# Redesigning a minibinder against a NIPSNAP domain-containing protein

The target is a NIPSNAP domain-containing protein from Myxococcia, possibly one domain of a longer chain.

Target sequence: MSDERGGDPIFVLDELVLVPGALEPFLEALEKDYRPGAEARGQRLLHRWVTPPTTAGGVAHTVVLVWQLRGVEGFWKMRSQNSTPEIAAWWADAGRFFVSRTRRWAAEADGLPALDALGRINA

Starting binder sequence, 92 residues: MSLSLEEIAKKAREAGREALRVLKEKGIKPIVEDLSFFIMKKLAKEMGEEIAIVDRALDEVKQEYNSEEPLTEELIDEIVEKVKKKLEEALS

Co-folded model of the target and the binder:
Amino acid sequence: MSDERGGDPIFVLDELVLVPGALEPFLEALEKDYRPGAEARGQRLLHRWVTPPTTAGGVAHTVVLVWQLRGVEGFWKMRSQNSTPEIAAWWADAGRFFVSRTRRWAAEADGLPALDALGRINA
Amino acid sequence: MSLSLEEIAKKAREAGREALRVLKEKGIKPIVEDLSFFIMKKLAKEMGEEIAIVDRALDEVKQEYNSEEPLTEELIDEIVEKVKKKLEEALS
């Protein structure tokens, strides 16, 4: 259930192109070392989609992580929290699992914040 | 248009420098995607519906960059110049 106090949810989409065979070790590191802290910070992991959708050994997978944030306020807090050296270091170390990482921001189509509302930066 | 291309470029550079200042004050690393947002925010009231051509130009230029790429004064100037060029082509 979305947190109504922050307004409509904002989402973060991470697309990670993994090196071959890195799927399970990446997900293990994510679940053990990153996700609990991220969720304590209000960044809820909704999906861990994987393509191709198979377990064949040696396959190079791409992972799509979908994080839900508590509205525009949560989005800017995430931007601030993820700007710390500790978070940067975790993603840098996780770079051993992937050749590229792309991050995009999204909202539900019928929950798009107005431009001036998005621009209220309360980090 | 309500603003000349030179005025649009000037305000876009100002918006980019504002992004650097505002985000750094809040402990947020500025990135290329922030530039689009701050430019649109600065120009929207002055341009009304004319903002659409700037938005389109920004979208086209941004495809050349990683959205998470750190934003710098040099990159602001580079991107704004490319946007200005796209606007010139669109209006010719």

Nothing here was measured in a laboratory: the structures are modelled, and each effect is called from a structure prediction model's score for the interface.

## Helix 1 and the loop at residues 66–68

The first candidate carries L23V, in the binder's helix 1. Under L23V, predicted affinity for the target goes down sharply, so the starting design remains the baseline. Leu23 packs against the target's Trp76, a helix residue. The model finds no reliable placement for the valine version, so its contacts can't be read. Valine is nonpolar too, but shorter, and probably fills the space beside the tryptophan less well.

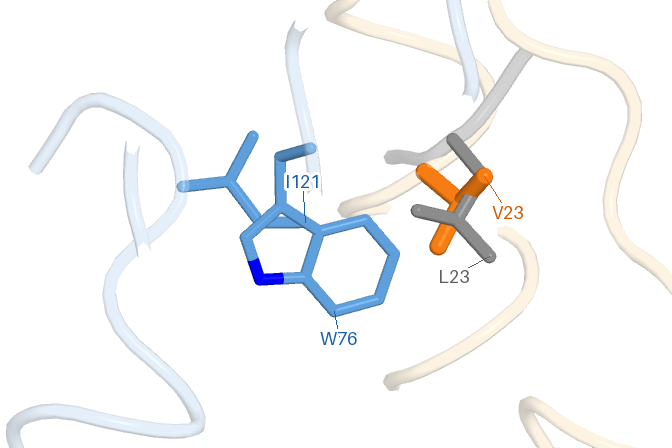
L23V in close-up, with the old side chain in gray, the new one in orange and the target's Trp76 and Ile121 in blue. In every panel, a dashed line is a polar contact in that particular model; the discussion ignores those that don't recur across predictions.

The next candidate tests E68M, in a binder loop. The effect of E68M on predicted binding, judged against the baseline, is neutral, and the mutation is not carried forward. Glu68 lies against the target's Arg103, on a strand. Met68 keeps that contact and adds Arg101. Methionine gives up a negative charge beside two arginines but offers a long, flexible surface, and these effects may roughly cancel.

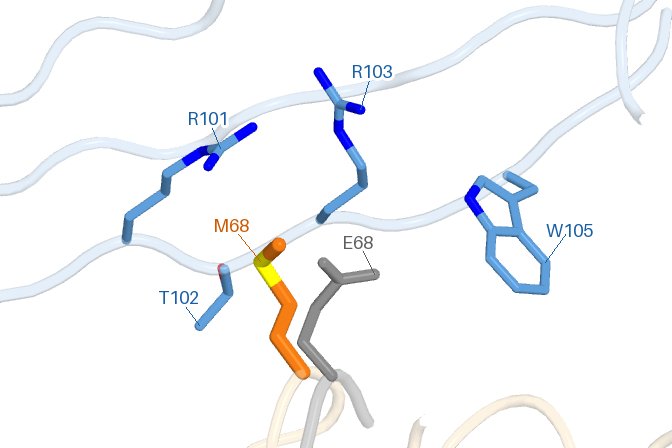
E68M beside the target's Arg101, Thr102, Arg103 and Trp105.

K26M changes a residue near the end of helix 1. Here's the takeaway for K26M: predicted binding deteriorates badly, and the baseline stays put. Lys26 makes only slight contact with the target's Ser80, Ile121 and Ala123, and the methionine version has no dependable pose to compare. So little contact doesn't explain so large a drop. The lost positive charge may matter, though no partner for it is visible.

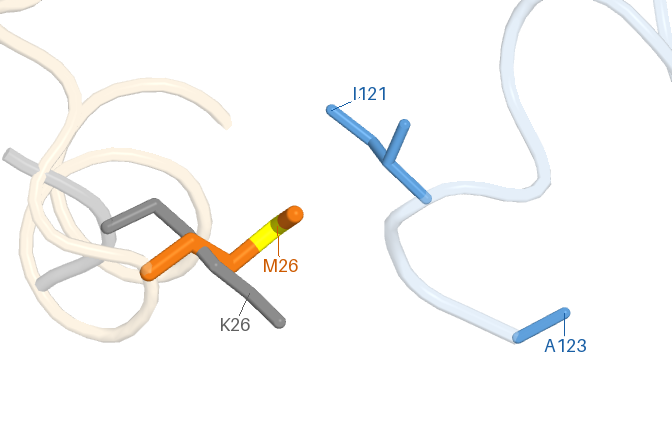
K26M near the target's Ile121 and Ala123.

The next candidate combines I31E/K41Y/S67Q, spread over two loops and helix 2. Relative to the baseline, the combination seems to disfavor complex formation in the predictions, and it is set aside. Ile31 packs on the target's Arg79 and Trp105, Lys41 grazes Leu115 and Gly119, and the Ser67 side chain hydrogen-bonds to the backbone of Arg103. None of the replacements can be placed with confidence. With three changes made together, the loss can't be pinned on any one of them.

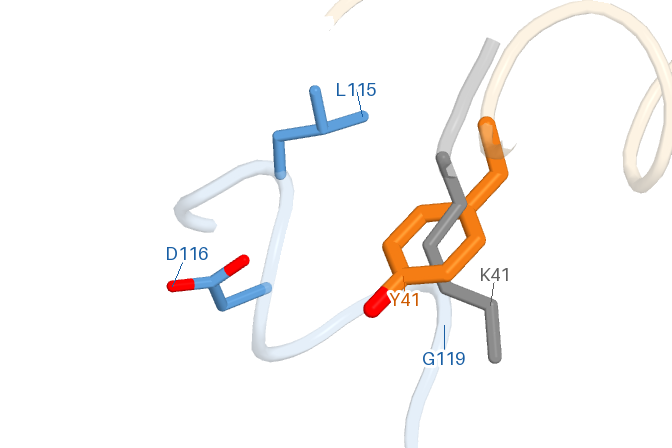
K41Y, one of the three mutations, near the target's Leu115, Asp116 and Gly119.

## Helix 2 and the loop leading into it

E33F sits early in helix 2. Under E33F, predicted affinity for the target goes up, and this candidate becomes the baseline. Glu33 rests on the target's Trp105; Phe33 covers both Trp105 and Phe75. An aromatic side chain plausibly suits these two aromatic neighbors better than a charged one. Elsewhere, the binder's Lys26 now packs on Ile121 and its Phe37 reaches Trp105, while Glu68 loses Arg103.

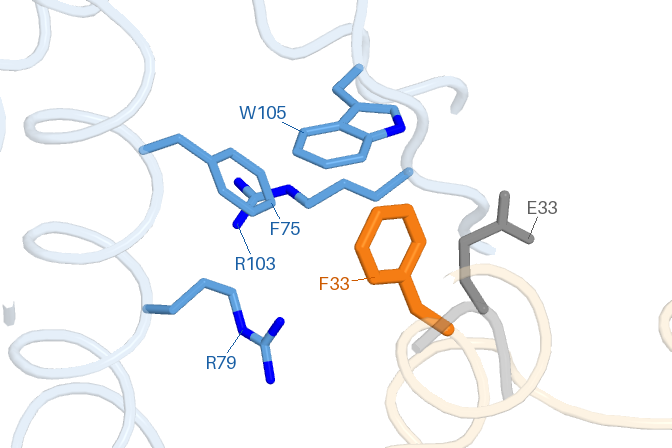
E33F among the target's Phe75, Arg79, Arg103 and Trp105.

K29S falls in the loop between helices 1 and 2. The effect of K29S on predicted binding, judged against the baseline, is a reduction, so Lys29 stays. The binder's backbone at this position hydrogen-bonds to the target's Arg79 and Ser83, and it does so with either side chain. Glu68 even regains its contact with Arg103. The contacts therefore don't explain the loss.

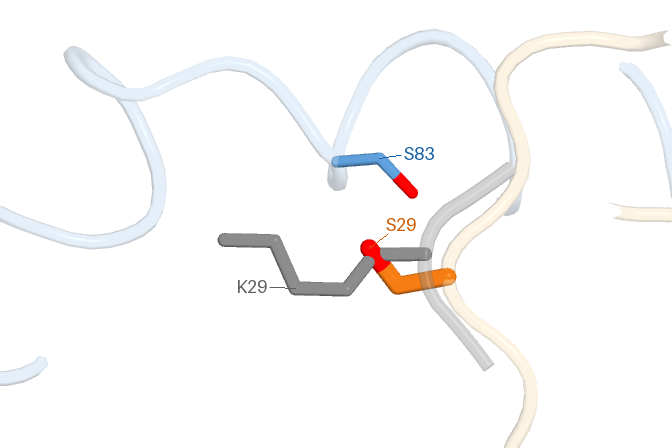
K29S beside the target's Ser83.

K26L/F38I/K41H alters helix 1 and two helix 2 positions at once. Here's the takeaway for this trio: predicted binding deteriorates markedly, and none of it is kept. In the baseline, Lys26 and Phe38 both pack on the target's Ile121, and Lys41 on Leu115. The variant's own pose is too uncertain to show what becomes of these contacts. The cost can't be divided among the three.

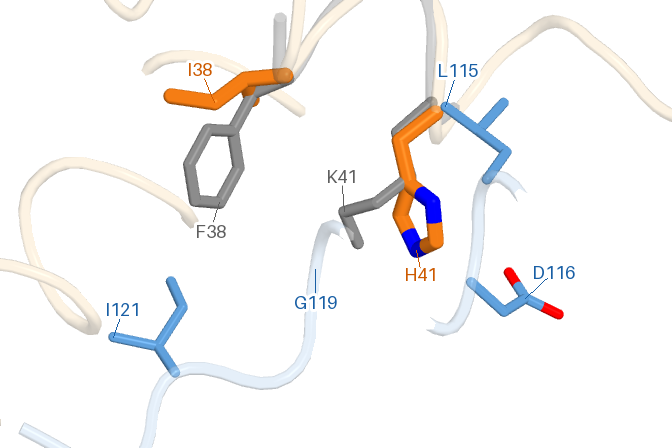
K41H and F38I, laid onto the earlier design's pose, near the target's Leu115, Asp116, Gly119 and Ile121.

F33V/D34S/F37N rewrites three helix 2 residues. Relative to the baseline, this set seems to strongly disfavor complex formation in the predictions, and the baseline is unchanged. Phe33 packs on the target's Phe75 and Trp105, Asp34 forms a salt bridge with Arg79, and Phe37 covers Trp76, Trp105, Leu118 and Gly119. The set removes two aromatic rings and a negative charge, a plausible reason for the loss as a whole. Their separate shares remain unknown, as do the variant's contacts.

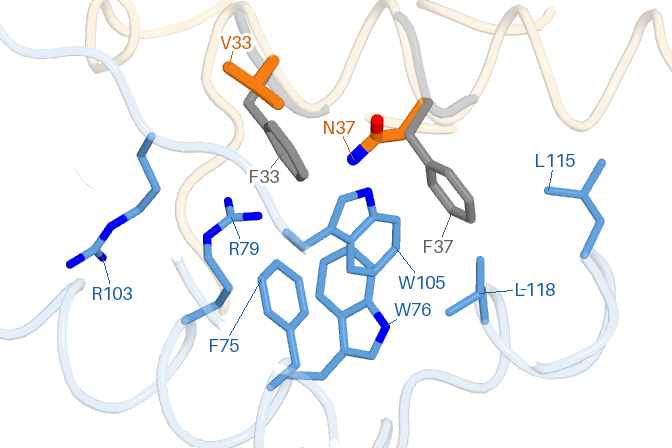
F37N and F33V, laid onto the earlier design's pose, with the target's Phe75, Trp76, Arg79, Arg103, Trp105, Leu115 and Leu118.

## Leu23 and the surroundings of Arg79

L23Q returns to helix 1. Under L23Q, predicted affinity for the target goes down sharply, and leucine is retained. In the current baseline, Leu23 packs on the target's Trp76 and Ile121. Glutamine is close to leucine in size but polar, which probably makes it a poorer partner for those two largely nonpolar side chains. No trustworthy pose shows where it goes.

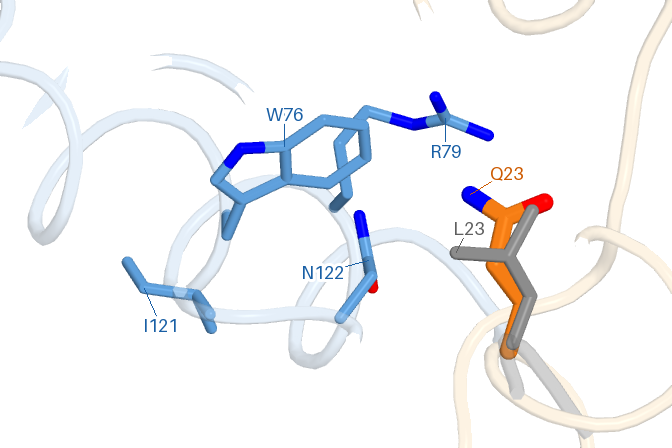
L23Q near the target's Trp76, Arg79, Ile121 and Asn122.

L23F puts an aromatic ring at the same position. The effect of L23F on predicted binding, judged against the baseline, is a large reduction, and the mutation is dropped. Phe23 still packs on the target's Trp76 and Ile121, and the binder's Lys26 gains Ala123. The contact list alone doesn't account for the result; perhaps the bulkier ring fits less comfortably.

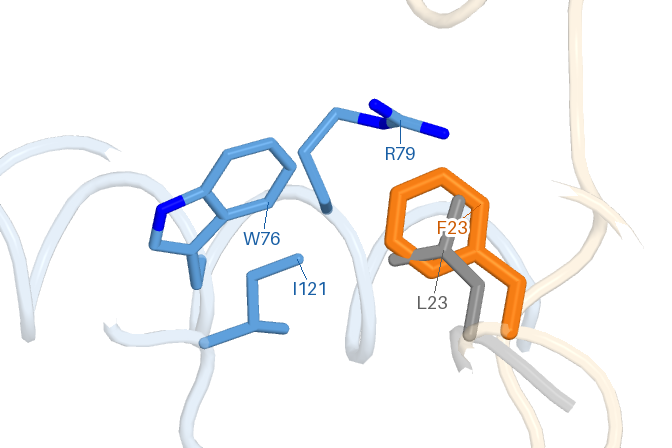
L23F against the target's Trp76, Arg79 and Ile121.

I31R lies in the loop before helix 2. Here's the takeaway for I31R: predicted binding improves, and the candidate becomes the new baseline. Ile31 packs on the target's Arg79, whereas Arg31 only skims it, as might be expected of two positive charges. Elsewhere, the binder's Asn66 side chain gains a hydrogen bond to the backbone of Arg101, and Glu68 packs on Arg103 again. Whether those changes produce the gain is unclear.

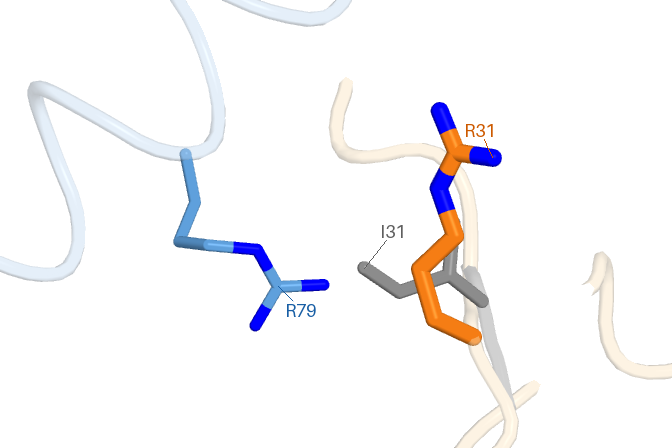
I31R near the target's Arg79.

D34Q changes a single charged residue in helix 2. Relative to the baseline, D34Q seems to strongly disfavor complex formation in the predictions, so Asp34 stays. Asp34 forms a salt bridge with the target's Arg79. Glutamine is polar but uncharged, so it can't replace that ionic contact, which is the likeliest reason for the drop. The variant's actual arrangement is not resolved.

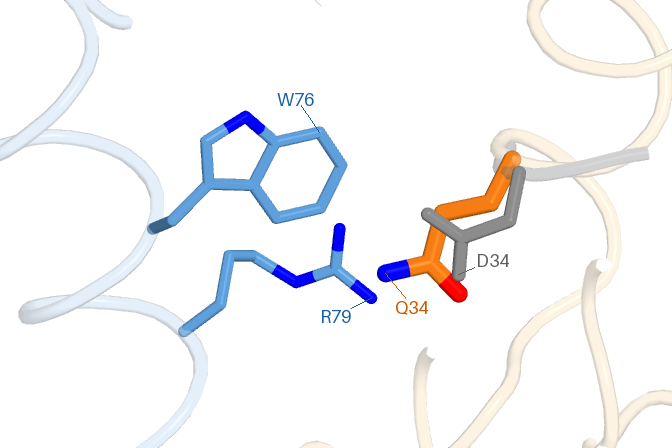
D34Q, laid onto the earlier design's pose, with the target's Trp76 and Arg79.

## Lys26, Gly27 and the binder's two loops

K26I places a branched, nonpolar residue in helix 1. Under K26I, predicted affinity for the target goes down sharply, and lysine is kept. Ile26 still packs on the target's Ile121, but the whole pose shifts. The binder's Phe38 loses Ile121, and Asn66 loses its bond to the Arg101 backbone. As with methionine, the positive charge is gone, which may be part of the cost.

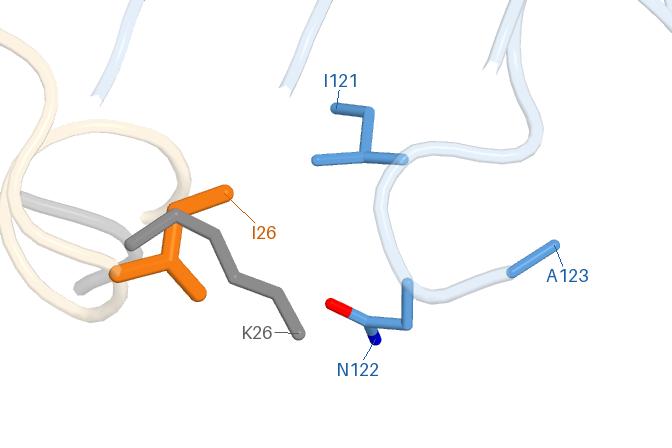
K26I near the target's Ile121, Asn122 and Ala123.

G27N is next door, where the loop begins. The effect of G27N on predicted binding, judged against the baseline, is neutral, and glycine remains. Both residues merely brush the target's Ser80 and Ser83. Asn66 loses its hydrogen bond to Arg101 without any visible penalty. So light a contact probably leaves the side chain here little influence.

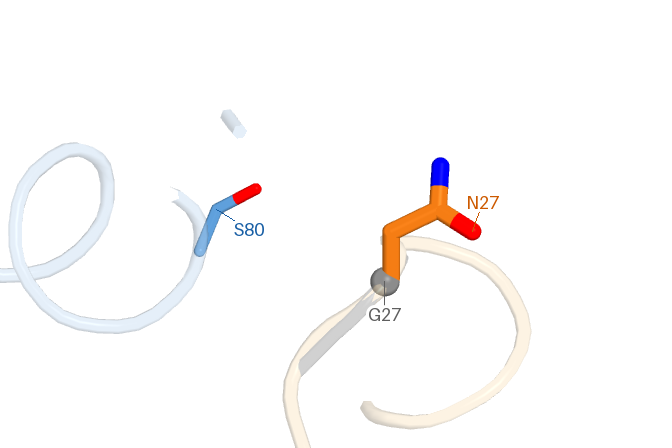
G27N beside the target's Ser80.

K29S/S67N/E68M changes both loops together. Here's the takeaway for this trio: predicted binding improves, and all three mutations enter the baseline. The backbone at Ser29 keeps its bonds to the target's Arg79 and Ser83, and the Asn67 side chain keeps the bond to the Arg103 backbone that Ser67 made. Met68 packs on Arg101 as well as Arg103, and Phe33 gains Arg103, while Asn66 loses Arg101. The gain belongs to the combination; no single member can claim it.

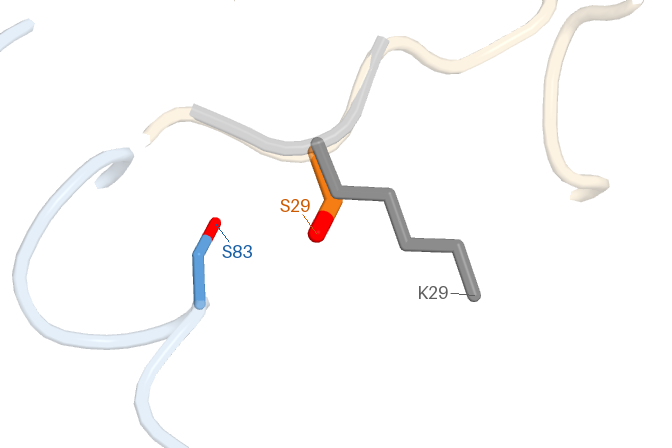
K29S, one of the three mutations, beside the target's Ser83.

## Trp76, Ile121 and the arginine strand

L23V is tried again, now in the altered background. Relative to the baseline, L23V seems to strongly disfavor complex formation in the predictions, and leucine is retained. Leu23 packs on the target's Trp76, and the valine version again lacks a believable pose. The shorter side chain remains the simplest explanation, and the changes made elsewhere do not rescue it.

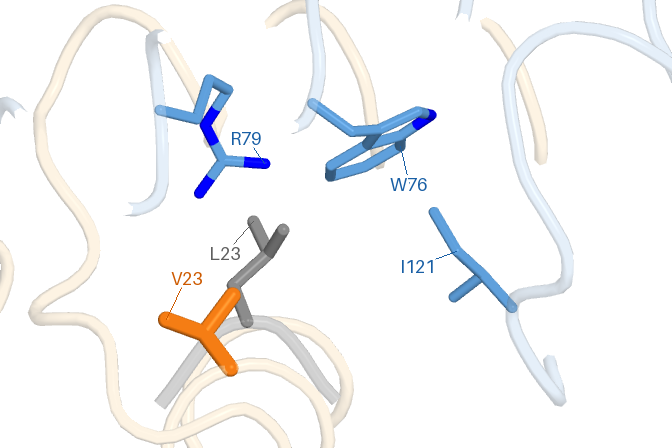
L23V near the target's Trp76, Arg79 and Ile121.

K26L/N67D/M68E joins a helix 1 change to two new acidic residues in the loop. Under this combination, predicted affinity for the target goes down sharply, and the baseline stands. Leu26 holds no steady contact, Asp67 only touches the target's Arg103 and Arg104 in place of a hydrogen bond, and Glu68 keeps Arg103 but not Arg101. Leu23 also loses Trp76, and Phe33 loses Arg103 and Arg104. Asn66 regains the Arg101 backbone, which is not enough to offset the rest. The individual contributions can't be separated.

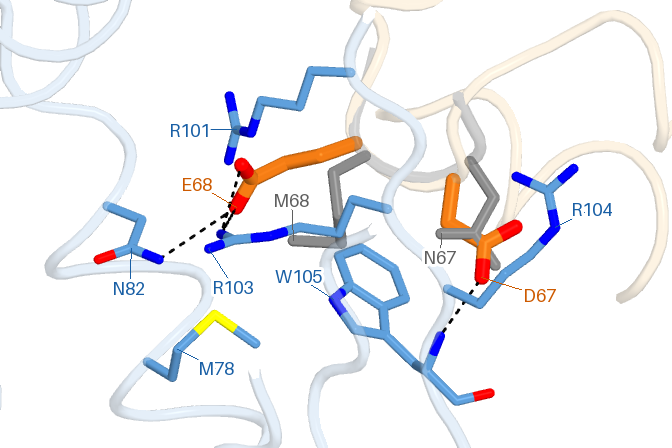
M68E and N67D, with the old binder laid onto the new pose, among the target's Met78, Asn82, Arg101, Arg103, Arg104 and Trp105.

I28F enlarges a residue in the loop after helix 1. The effect of I28F on predicted binding, judged against the baseline, is a large reduction, and isoleucine stays. Ile28 packs on the target's Arg79, Ser80 and Ala123. Phenylalanine is also nonpolar but bulkier, and may be too large beside the small serine and alanine. Its pose is too uncertain to check this.

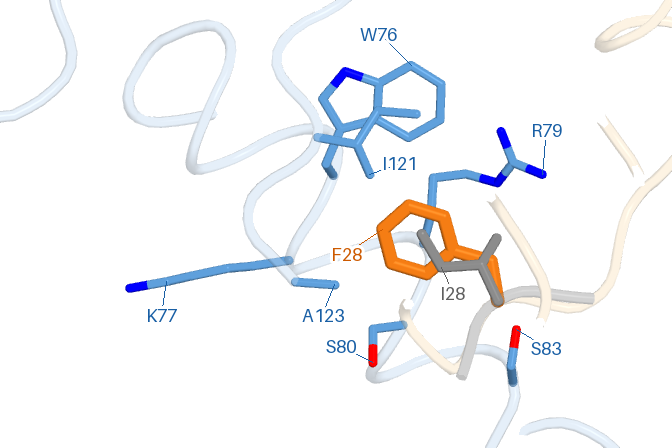
I28F, laid onto the earlier design's pose, near the target's Trp76, Lys77, Arg79, Ser80, Ser83, Ile121 and Ala123.

## The resulting design

The best candidate is the one that added K29S/S67N/E68M to E33F and I31R. It is predicted to bind far better than the starting design, with a confidently modelled interface.

Final binder sequence: MSLSLEEIAKKAREAGREALRVLKEKGISPRVFDLSFFIMKKLAKEMGEEIAIVDRALDEVKQEYNNMEPLTEELIDEIVEKVKKKLEEALS

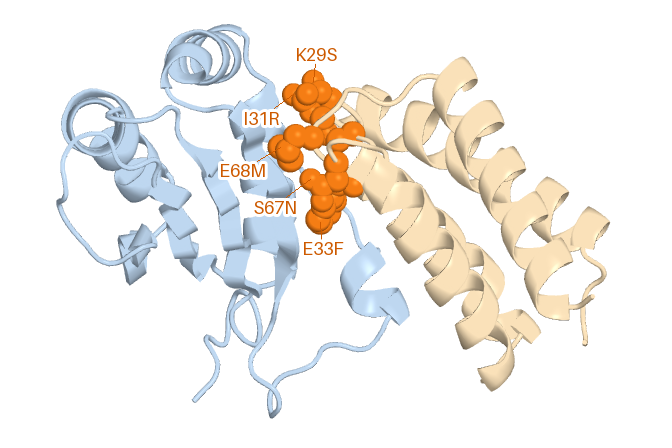
The whole final complex, with the target in pale blue, the binder in pale orange and the side chains that differ from the start shown as orange spheres.

## What this target wants from a binder

The predictions favor a nonpolar and aromatic core flanked by a few specific polar contacts. Position 23 needs leucine against the target's Trp76: valine, glutamine and phenylalanine all cost heavily. Position 33 favors phenylalanine over glutamate, facing Phe75 and Trp105. Phe37 and Phe38 cover Trp76, Trp105, Leu118 and Ile121; they are worth keeping, though they were changed only alongside other residues.

Asp34 is best left alone, since its negative charge pairs with Arg79 and glutamine does not substitute. Lys26 also looks important: methionine and isoleucine each fail alone, even though isoleucine keeps the contact with Ile121. Ile28 is preferable to phenylalanine beside Ser80 and Ala123.

The loops are less settled. Arginine beats isoleucine at 31 for reasons the contacts don't reveal, and position 27 tolerates asparagine. Serine at 29 looks harmful alone in one background, yet belongs to a helpful trio in a later one. In that trio, Asn67 bonds to the Arg103 backbone and Met68 lies along Arg101 and Arg103. Methionine at 68 alone was neutral, so the benefit is best credited to the set. The predictions advise against swapping leucine at 23 or lysine at 26, and against removing the charge at 34.